# Substitutions in a minibinder against an actinomycete SRPBCC domain-containing protein

The target is an SRPBCC domain-containing protein from Actinomycetes.

Target sequence: MSLDVDGTHVTLCRDSARPSVRLQRRYPAPVAAVWRCLVEPDQVNAWWTPMTVELVPEPGAEMTFTWPGGDTEPGQVLAVDPPHLFVYTWGPDTLRWDLSAAGGETDLTLLTTVADPGHIAYSAAGWHAGLDLLGDHLAGRPVVPAGPEPAPAALVQRYRRLLDGEQG

Starting minibinder sequence: IEEIIRNFREMLAKIFRNMVGYLEILIELMREALEEASEGEREEVVEFYREALEDAIDDHLGHIEFELERFIEELREALQ

Predicted complex (target, then binder):
């Protein structure tokens, strides 16, 4: 299922061996700036707040994701091709970030697996909201601590209704 | 069935810990903002953080509701 939700192009794949969500956005920022927001811990943590990540952007390097309640999840860097490709695991999921130049702007694609297909709507909503926060950070607007989780309740329900309509 | 129940218990506990941690962070940010605010700015700071705290609670409760719905669906399918 492919659709545009408030300026984010979203593809939901639940009927495959690897359920996934793909989100596409264009940012009015150069590729180098968006790249730093994905691979530099101080930048990542600025728009993921209050979650934090420990990260070294080198293949094989371990990552640690820390929730505001103190829980942690492991990850590992799988691929880095500056400034275009960053791939890592976050618990059971694999996240792939692709950046390409579009004039002075950037086309960003996030592809993430969703190990539990019952969470596709929740994951899509969380990353949709997270990509909005990335846009705020790139524009120099204040980012209120929200992170990509918890996903906004209204947006979760919007994605649930879209999936239910397709299942019809 | 035991695995479904255990997974839900663990998820619920995690969501509550995250909510408390999140709210504590917002409360500390509010306290800092009030220390820096002028007399005329204080009501605006309070109202801003009131909305932020309410939104955070709503989102975490929404997460709980989402997981509860999934838990009940999984349980019903397993009992079949």
């Amino acid at each position: 299922m492919s659709l545009d939700v408030d300026g984010t192009h979203v593809t939901l794949c639940r009927d495959s061996a690897r359920p996934s969500v793909r989100l596409q956005r264009r940012y009015p920022a150069p590729v180098a700036a968006v790249w730093r927001c994905l691979v530099e811990p101080d930048q990542v943590n600025a728009w993921w707040t209050p979650m934090t990540v420990e990260l070294v952007p080198e293949p094989g390097a371990e990552m640690t994701f820390t929730w505001p309640g103190g829980d942690t999840e492991p990850g590992q860097v799988l691929a880095v091709d500056p400034p275009h490709l960053f791939v890592y695991t976050w618990g059971p999921d694999t996240l792939r970030w692709d950046l390409s130049a579009a004039g002075g702007e950037t086309d960003l694609t996030l592809l993430t697996t969703v190990a539990d297909p019952g969470h596709i709507a929740y994951s899509a909503a969380g990353w949709h909201a997270g990509l909005d926060l990335l846009g705020d950070h790139l524009a120099g607007r204040p980012v209120v601590p929200a992170g990509p989780e918890p996903a906004p309740a209204a947006l979760v329900q919007r994605y649930r209704r879209l999936l239910d309509g397709e299942q019809g | 069935i035991e695995e479904i129940i255990r997974n839900f218990r663990e998820m619920l506990a995690k969501i509550f810990r995250n909510m408390v941690g999140y709210l504590e962070i917002l409360i500390e940010l509010m306290r800092e903002a009030l220390e820096e605010a002028s007399e005329g700015e204080r009501e605006e700071v309070v109202e801003f953080y009131r909305e932020a705290l309410e939104d955070a609670i709503d989102d975490h409760l929404g997460h709980i509701e989402f997981e509860l719905e999934r838990f009940i669906e999984e349980l019903r399918e397993a009992l079949q």

All structures and changes in binding described here come from computation, not from measurement.

(1) The substitution F66P replaces a phenylalanine in binder helix 2 that rests against target H119, Y122, V156 and R160. The variant is predicted to bind far more weakly than the starting design, which remains the parent, the best design so far. No reliable model of the complex emerges. Proline removes the aromatic ring and lacks the backbone NH that a helix needs, so it probably damages both the contact and the helix supporting it.

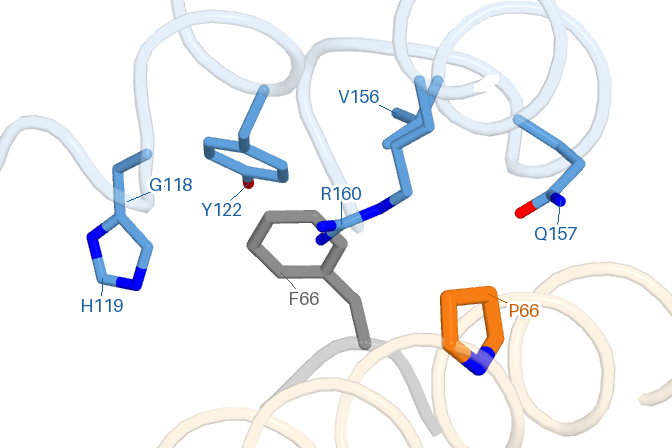
Binder substitution F66P, with the old side chain in gray, the new one in orange, and target residues including H119, Y122, V156 and R160 in blue. Dashes in these pictures mark polar contacts in a single prediction; the description keeps to bonds found in a majority of the models.

(2) In binder helix 1, L29 lies against target P145. With L29M, predicted affinity is essentially unchanged, and the parent is kept. Methionine meets the same proline, suggesting that either nonpolar side chain can cover its ring.

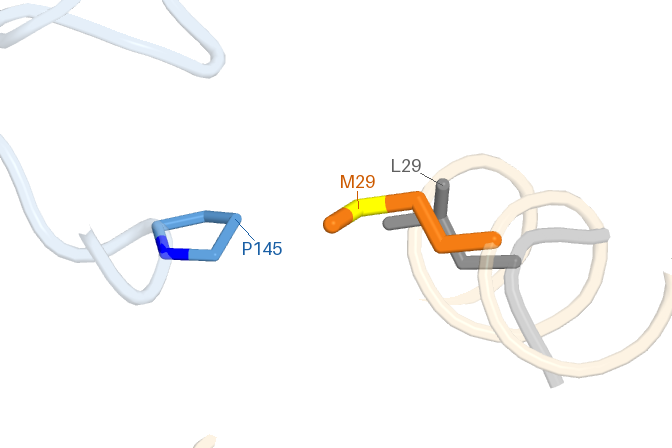
Binder substitution L29M beside target P145.

(3) D59R reverses the charge of a helix 2 aspartate that contacts target P150 and P152 and hydrogen-bonds to the backbone of target A153. This is expected to reduce affinity sharply and is not retained. The variant cannot be placed on the target with confidence. A plausible cause is that a carboxylate can accept a hydrogen bond from a backbone NH, whereas the bulkier arginine side chain cannot.

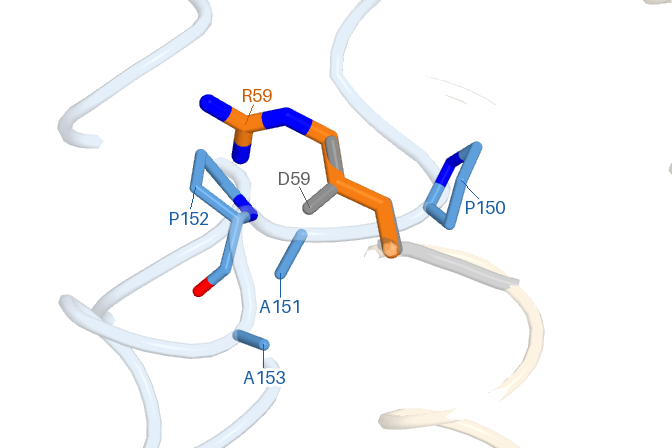
The D59R variant laid onto the parent's pose, with target P150, A151, P152 and A153.

(4) R70L exchanges a helix 2 arginine, which touches target G118, for leucine. The variant is predicted to bind more tightly and becomes the parent. L70 contacts both G118 and H119 of the target, although binder K14 loses its salt bridge to target E73. A compact nonpolar side chain probably fits the surface left open by glycine better than a long charged one, and costs less to remove from water.

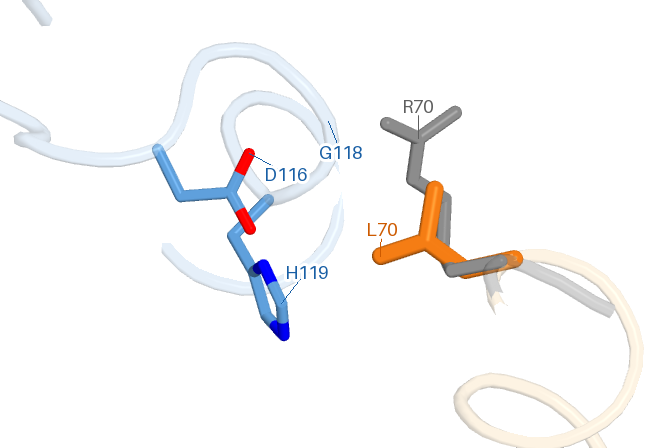
Binder substitution R70L near target D116, G118 and H119.

(5) D59E lengthens by one methylene the binder aspartate that engages target P150, P152 and the A153 backbone. Binding is predicted to stay about the same, so D59 remains. Glutamate keeps the hydrogen bond and the P150 contact but not the contact with P152. The acidic group therefore seems to matter more than its exact reach.

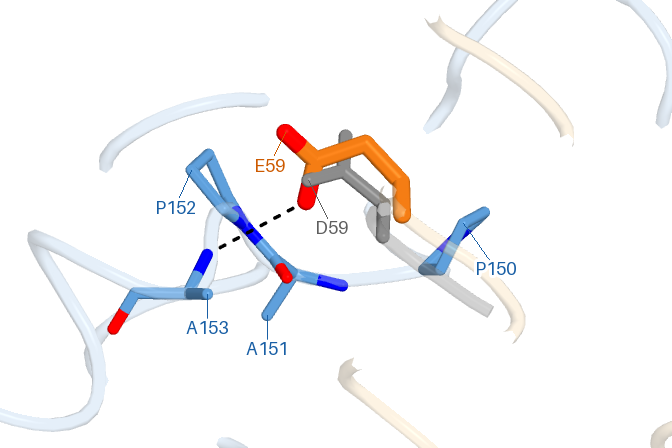
Binder substitution D59E alongside target residues P150 to A153.

(6) E69 in binder helix 2 forms a salt bridge with target R160, and E69L removes its charge. No appreciable change in affinity is expected, and the parent stands. Leucine makes only glancing contact with the arginine. The salt bridge may contribute little overall, as is common where water competes for both charges.

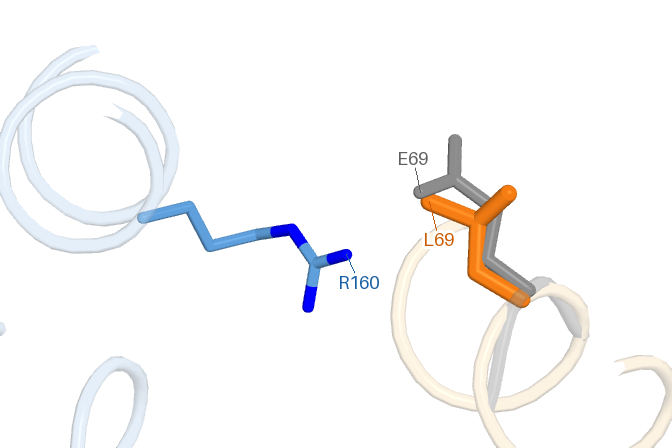
Binder substitution E69L with target R160.

(7) F66D puts a small acid in place of the binder ring that covers target H119, Y122, V156 and R160. The variant is predicted to bind more weakly and is set aside. D66 hydrogen-bonds to target Q157 and pairs with target R160. Elsewhere, binder Y22 loses its hydrogen bond to the backbone of target A146, and binder E74 no longer lies near target D116. The new polar contacts apparently cannot replace the broad packing of phenylalanine.

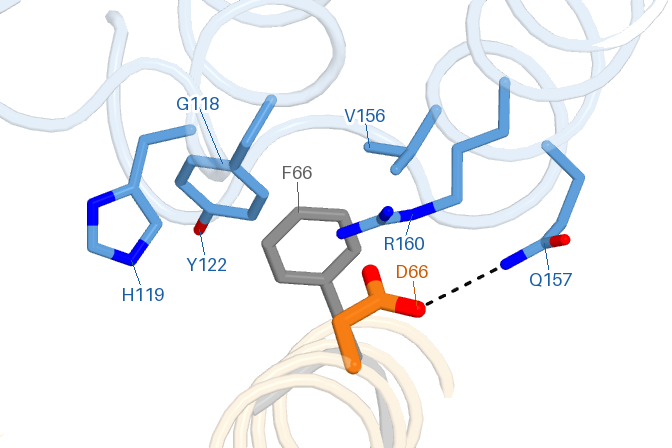
Binder substitution F66D among target H119, Y122, V156, Q157 and R160.

(8) G62V adds a branched side chain at a helix 2 position that only grazes target A153. Predicted affinity is comparable to that of the parent, which keeps its glycine. Valine reaches target A153 and V156, but the added contact brings no evident benefit, and the contacts alone do not show why.

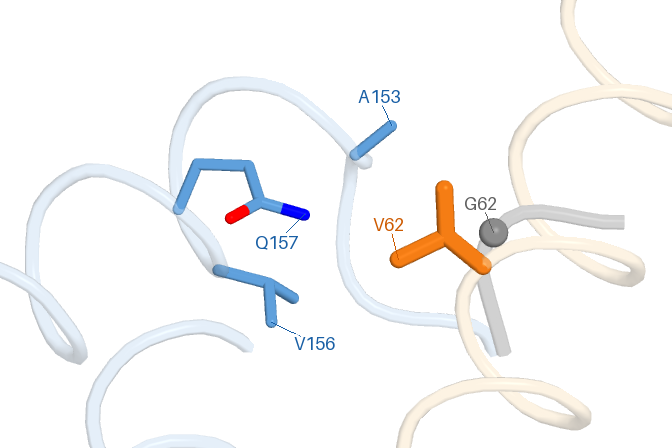
Binder substitution G62V near target A153, V156 and Q157.

(9) L70A shortens the binder leucine that sits against target G118 and H119. The substitution is expected to reduce affinity, so L70 stays. Alanine has no persistent contact with the target, and binder E74 is no longer close to target D116. Taken with R70L, this suggests that the position needs a nonpolar side chain long enough to reach the target surface.

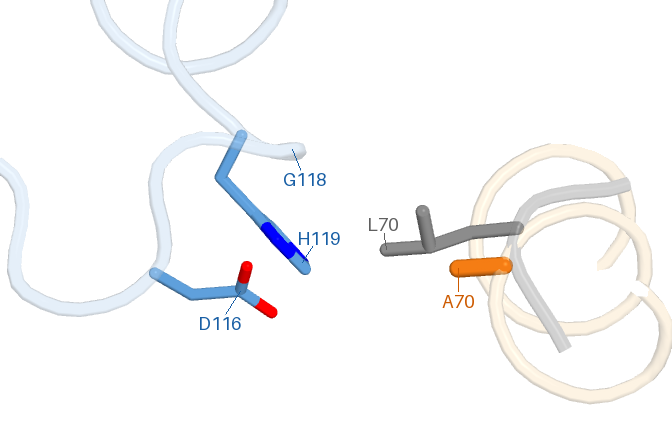
Binder substitution L70A with target D116, G118 and H119.

(10) F48 in binder helix 2 leans on target V144, and F48L makes it smaller. The variant is predicted to bind about as tightly as the parent and is not carried forward. Leucine makes no lasting contact with the target, which implies that the contact with V144 adds little.

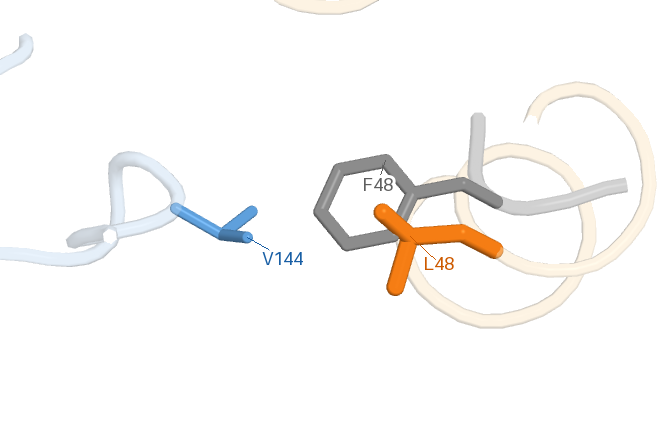
Binder substitution F48L beside target V144.

(11) E69S replaces the binder glutamate paired with target R160 by a short, neutral, polar residue. Computed affinity shows little change, and E69 is retained. Serine forms a hydrogen bond to the same arginine. Since glutamate, leucine and serine fare alike, this position appears to be permissive.

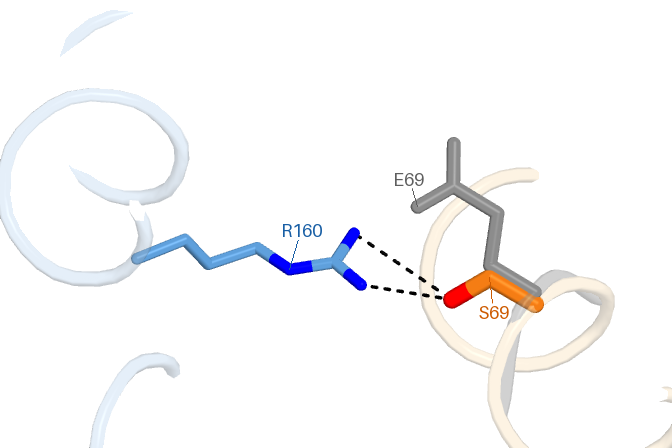
Binder substitution E69S next to target R160.

(12) Near the end of binder helix 2, E74 lies close to another acid, target D116. Reversing its charge with E74K is expected to enhance affinity, and the variant, which also carries R70L, becomes the parent. K74 forms a salt bridge with that aspartate. The gain probably comes from exchanging a repulsion for an attraction, though the two effects cannot be separated here.

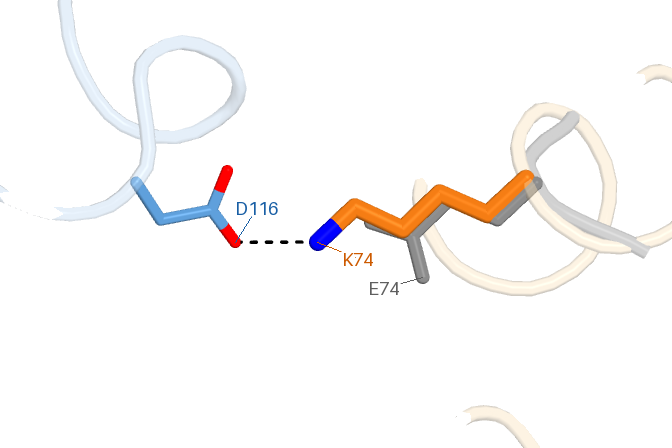
Binder substitution E74K with target D116.

(13) Y22H alters a helix 1 tyrosine that contacts target P50, P145, A146 and P150 and hydrogen-bonds to the backbones of P145 and A146. The variant is predicted to bind more tightly, and Y22H joins R70L and E74K in the parent. Histidine still contacts target P50, P145 and A146 and keeps the hydrogen bond to P145, but gives up the P150 contact and the bond to A146. The contacts do not explain the gain, although the smaller ring may sit more easily against these target loops.

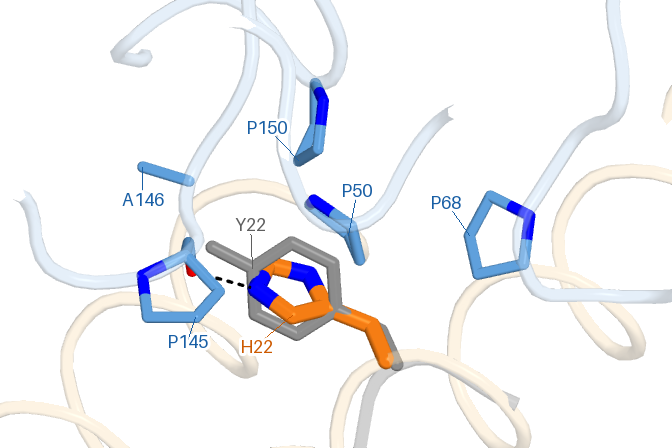
Binder substitution Y22H among target P50, P68, P145, A146 and P150.

(14) I27L changes the branching of a helix 1 residue that has no consistent contact with the target. It is expected to leave affinity much as it was, and the parent is unchanged. Leucine does not engage the target either, as fits a conservative exchange outside the interface.

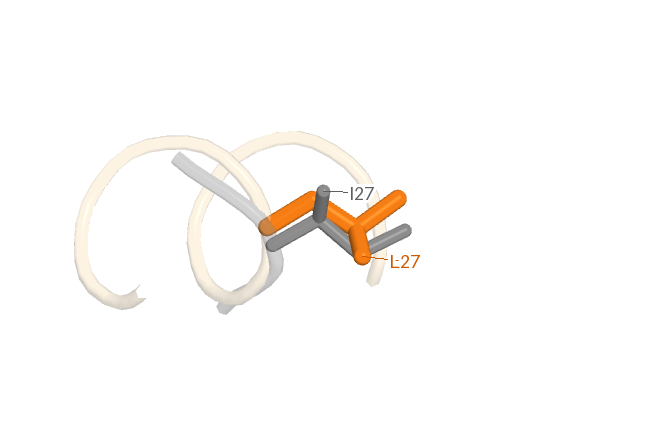
Binder substitution I27L, with no target residue close enough to be drawn.

(15) H60 in binder helix 2 rests on target P150, and H60Q replaces its ring with a flexible amide. The variant is predicted to bind much more weakly, so H60 is kept. Glutamine contacts target P148 instead, and the changes extend to helix 1. Binder N18 gains contact with target W67, and binder H22 with target G147 and P148, while binder I25 leaves target P50, and binder L26 and L29 leave target P145. The histidine ring may thus help hold the target's proline-rich loop in register with both helices.

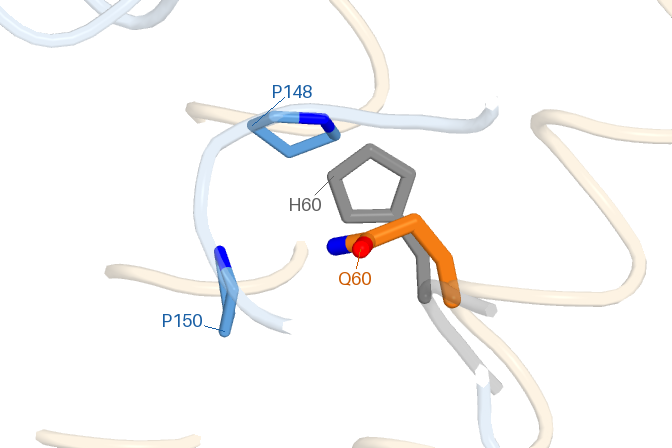
Binder substitution H60Q near target P148 and P150.

(16) E67Y introduces a large aromatic residue in helix 2, where glutamate both lies against target H119 and hydrogen-bonds to it. This is expected to reduce affinity greatly, and the parent keeps E67. The modelling yields no dependable bound arrangement, so the cause is uncertain. Loss of the hydrogen bond and crowding by the ring are both plausible.

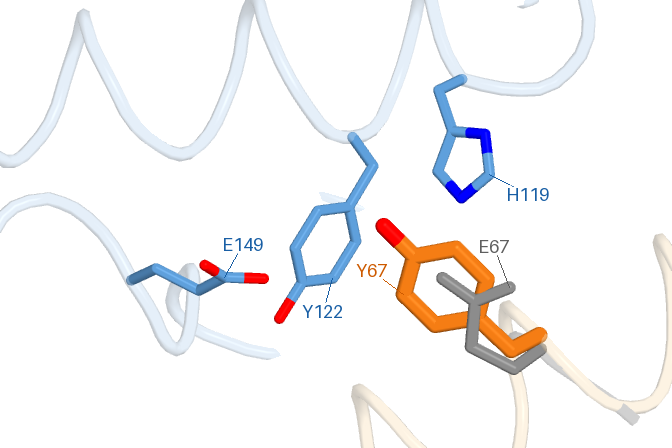
The E67Y variant laid onto the parent's pose, with target H119, Y122 and E149.

(17) Binder E73, in helix 2, has no stable partner on the target. The E73H variant is predicted to bind about as well as the parent and is not adopted. Histidine likewise finds no partner, and binder H22 loses its contact with target A146. Neither that contact nor the charge at binder position 73 appears to count for much.

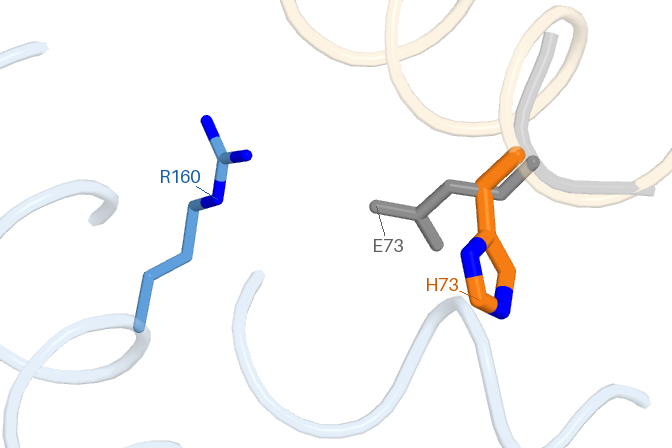
Binder substitution E73H with target R160.

(18) D59Y places tyrosine where the binder aspartate meets target P150, P152 and the A153 backbone. The variant is predicted to bind more weakly, leaving the parent in place. Y59 keeps contact with target P150 and hydrogen-bonds to target Y122 instead of A153. Binder H22 gains contact with target P68, but binder I25 and H60 separate from target P50 and P150, respectively. Only the acidic residues tried at position 59 preserve predicted affinity, probably because they satisfy the target backbone without disturbing nearby packing.

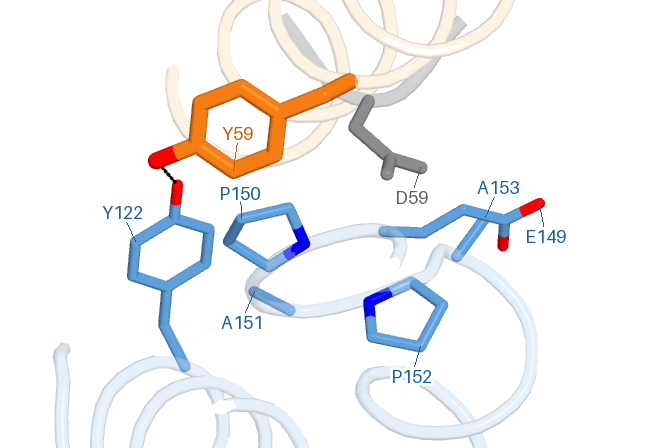
Binder substitution D59Y with target Y122 and residues E149 to A153.

The best design overall is R70L+E74K+Y22H. It is predicted to bind far more tightly than the starting design, and its interface is modelled with confidence.

Final minibinder sequence: IEEIIRNFREMLAKIFRNMVGHLEILIELMREALEEASEGEREEVVEFYREALEDAIDDHLGHIEFELELFIEKLREALQ

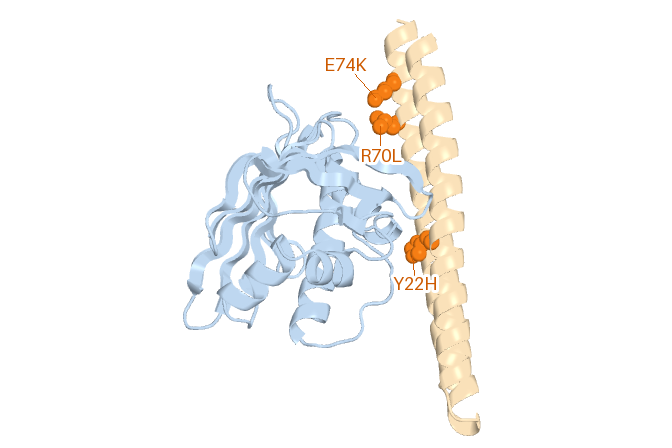
The whole final complex, with the target in pale blue, the binder in pale orange, and the substituted binder side chains H22, L70 and K74 as orange spheres.

Against this target, the predictions favor an interface carried largely by binder helix 2. They call for an acid at position 59 to bond with the backbone of target A153, histidine at 60 against target P150, and glutamate at 67 to engage target H119. They also favor a broad hydrophobic ring at 66 across target H119, Y122, V156 and R160, a leucine-sized nonpolar residue at 70 over target G118 and H119, and a positive charge at 74 opposite target D116. In helix 1, histidine is preferred to tyrosine at 22, while the nonpolar residues at 25, 26 and 29 together cover target P50 and P145. Binder positions 27, 29, 48, 62, 69 and 73 tolerate the substitutions tried, without predicted gain. The choices the predictions disfavor in the binder are arginine or tyrosine at 59, glutamine at 60, proline or aspartate at 66, tyrosine at 67, alanine or arginine at 70, and glutamate at 74.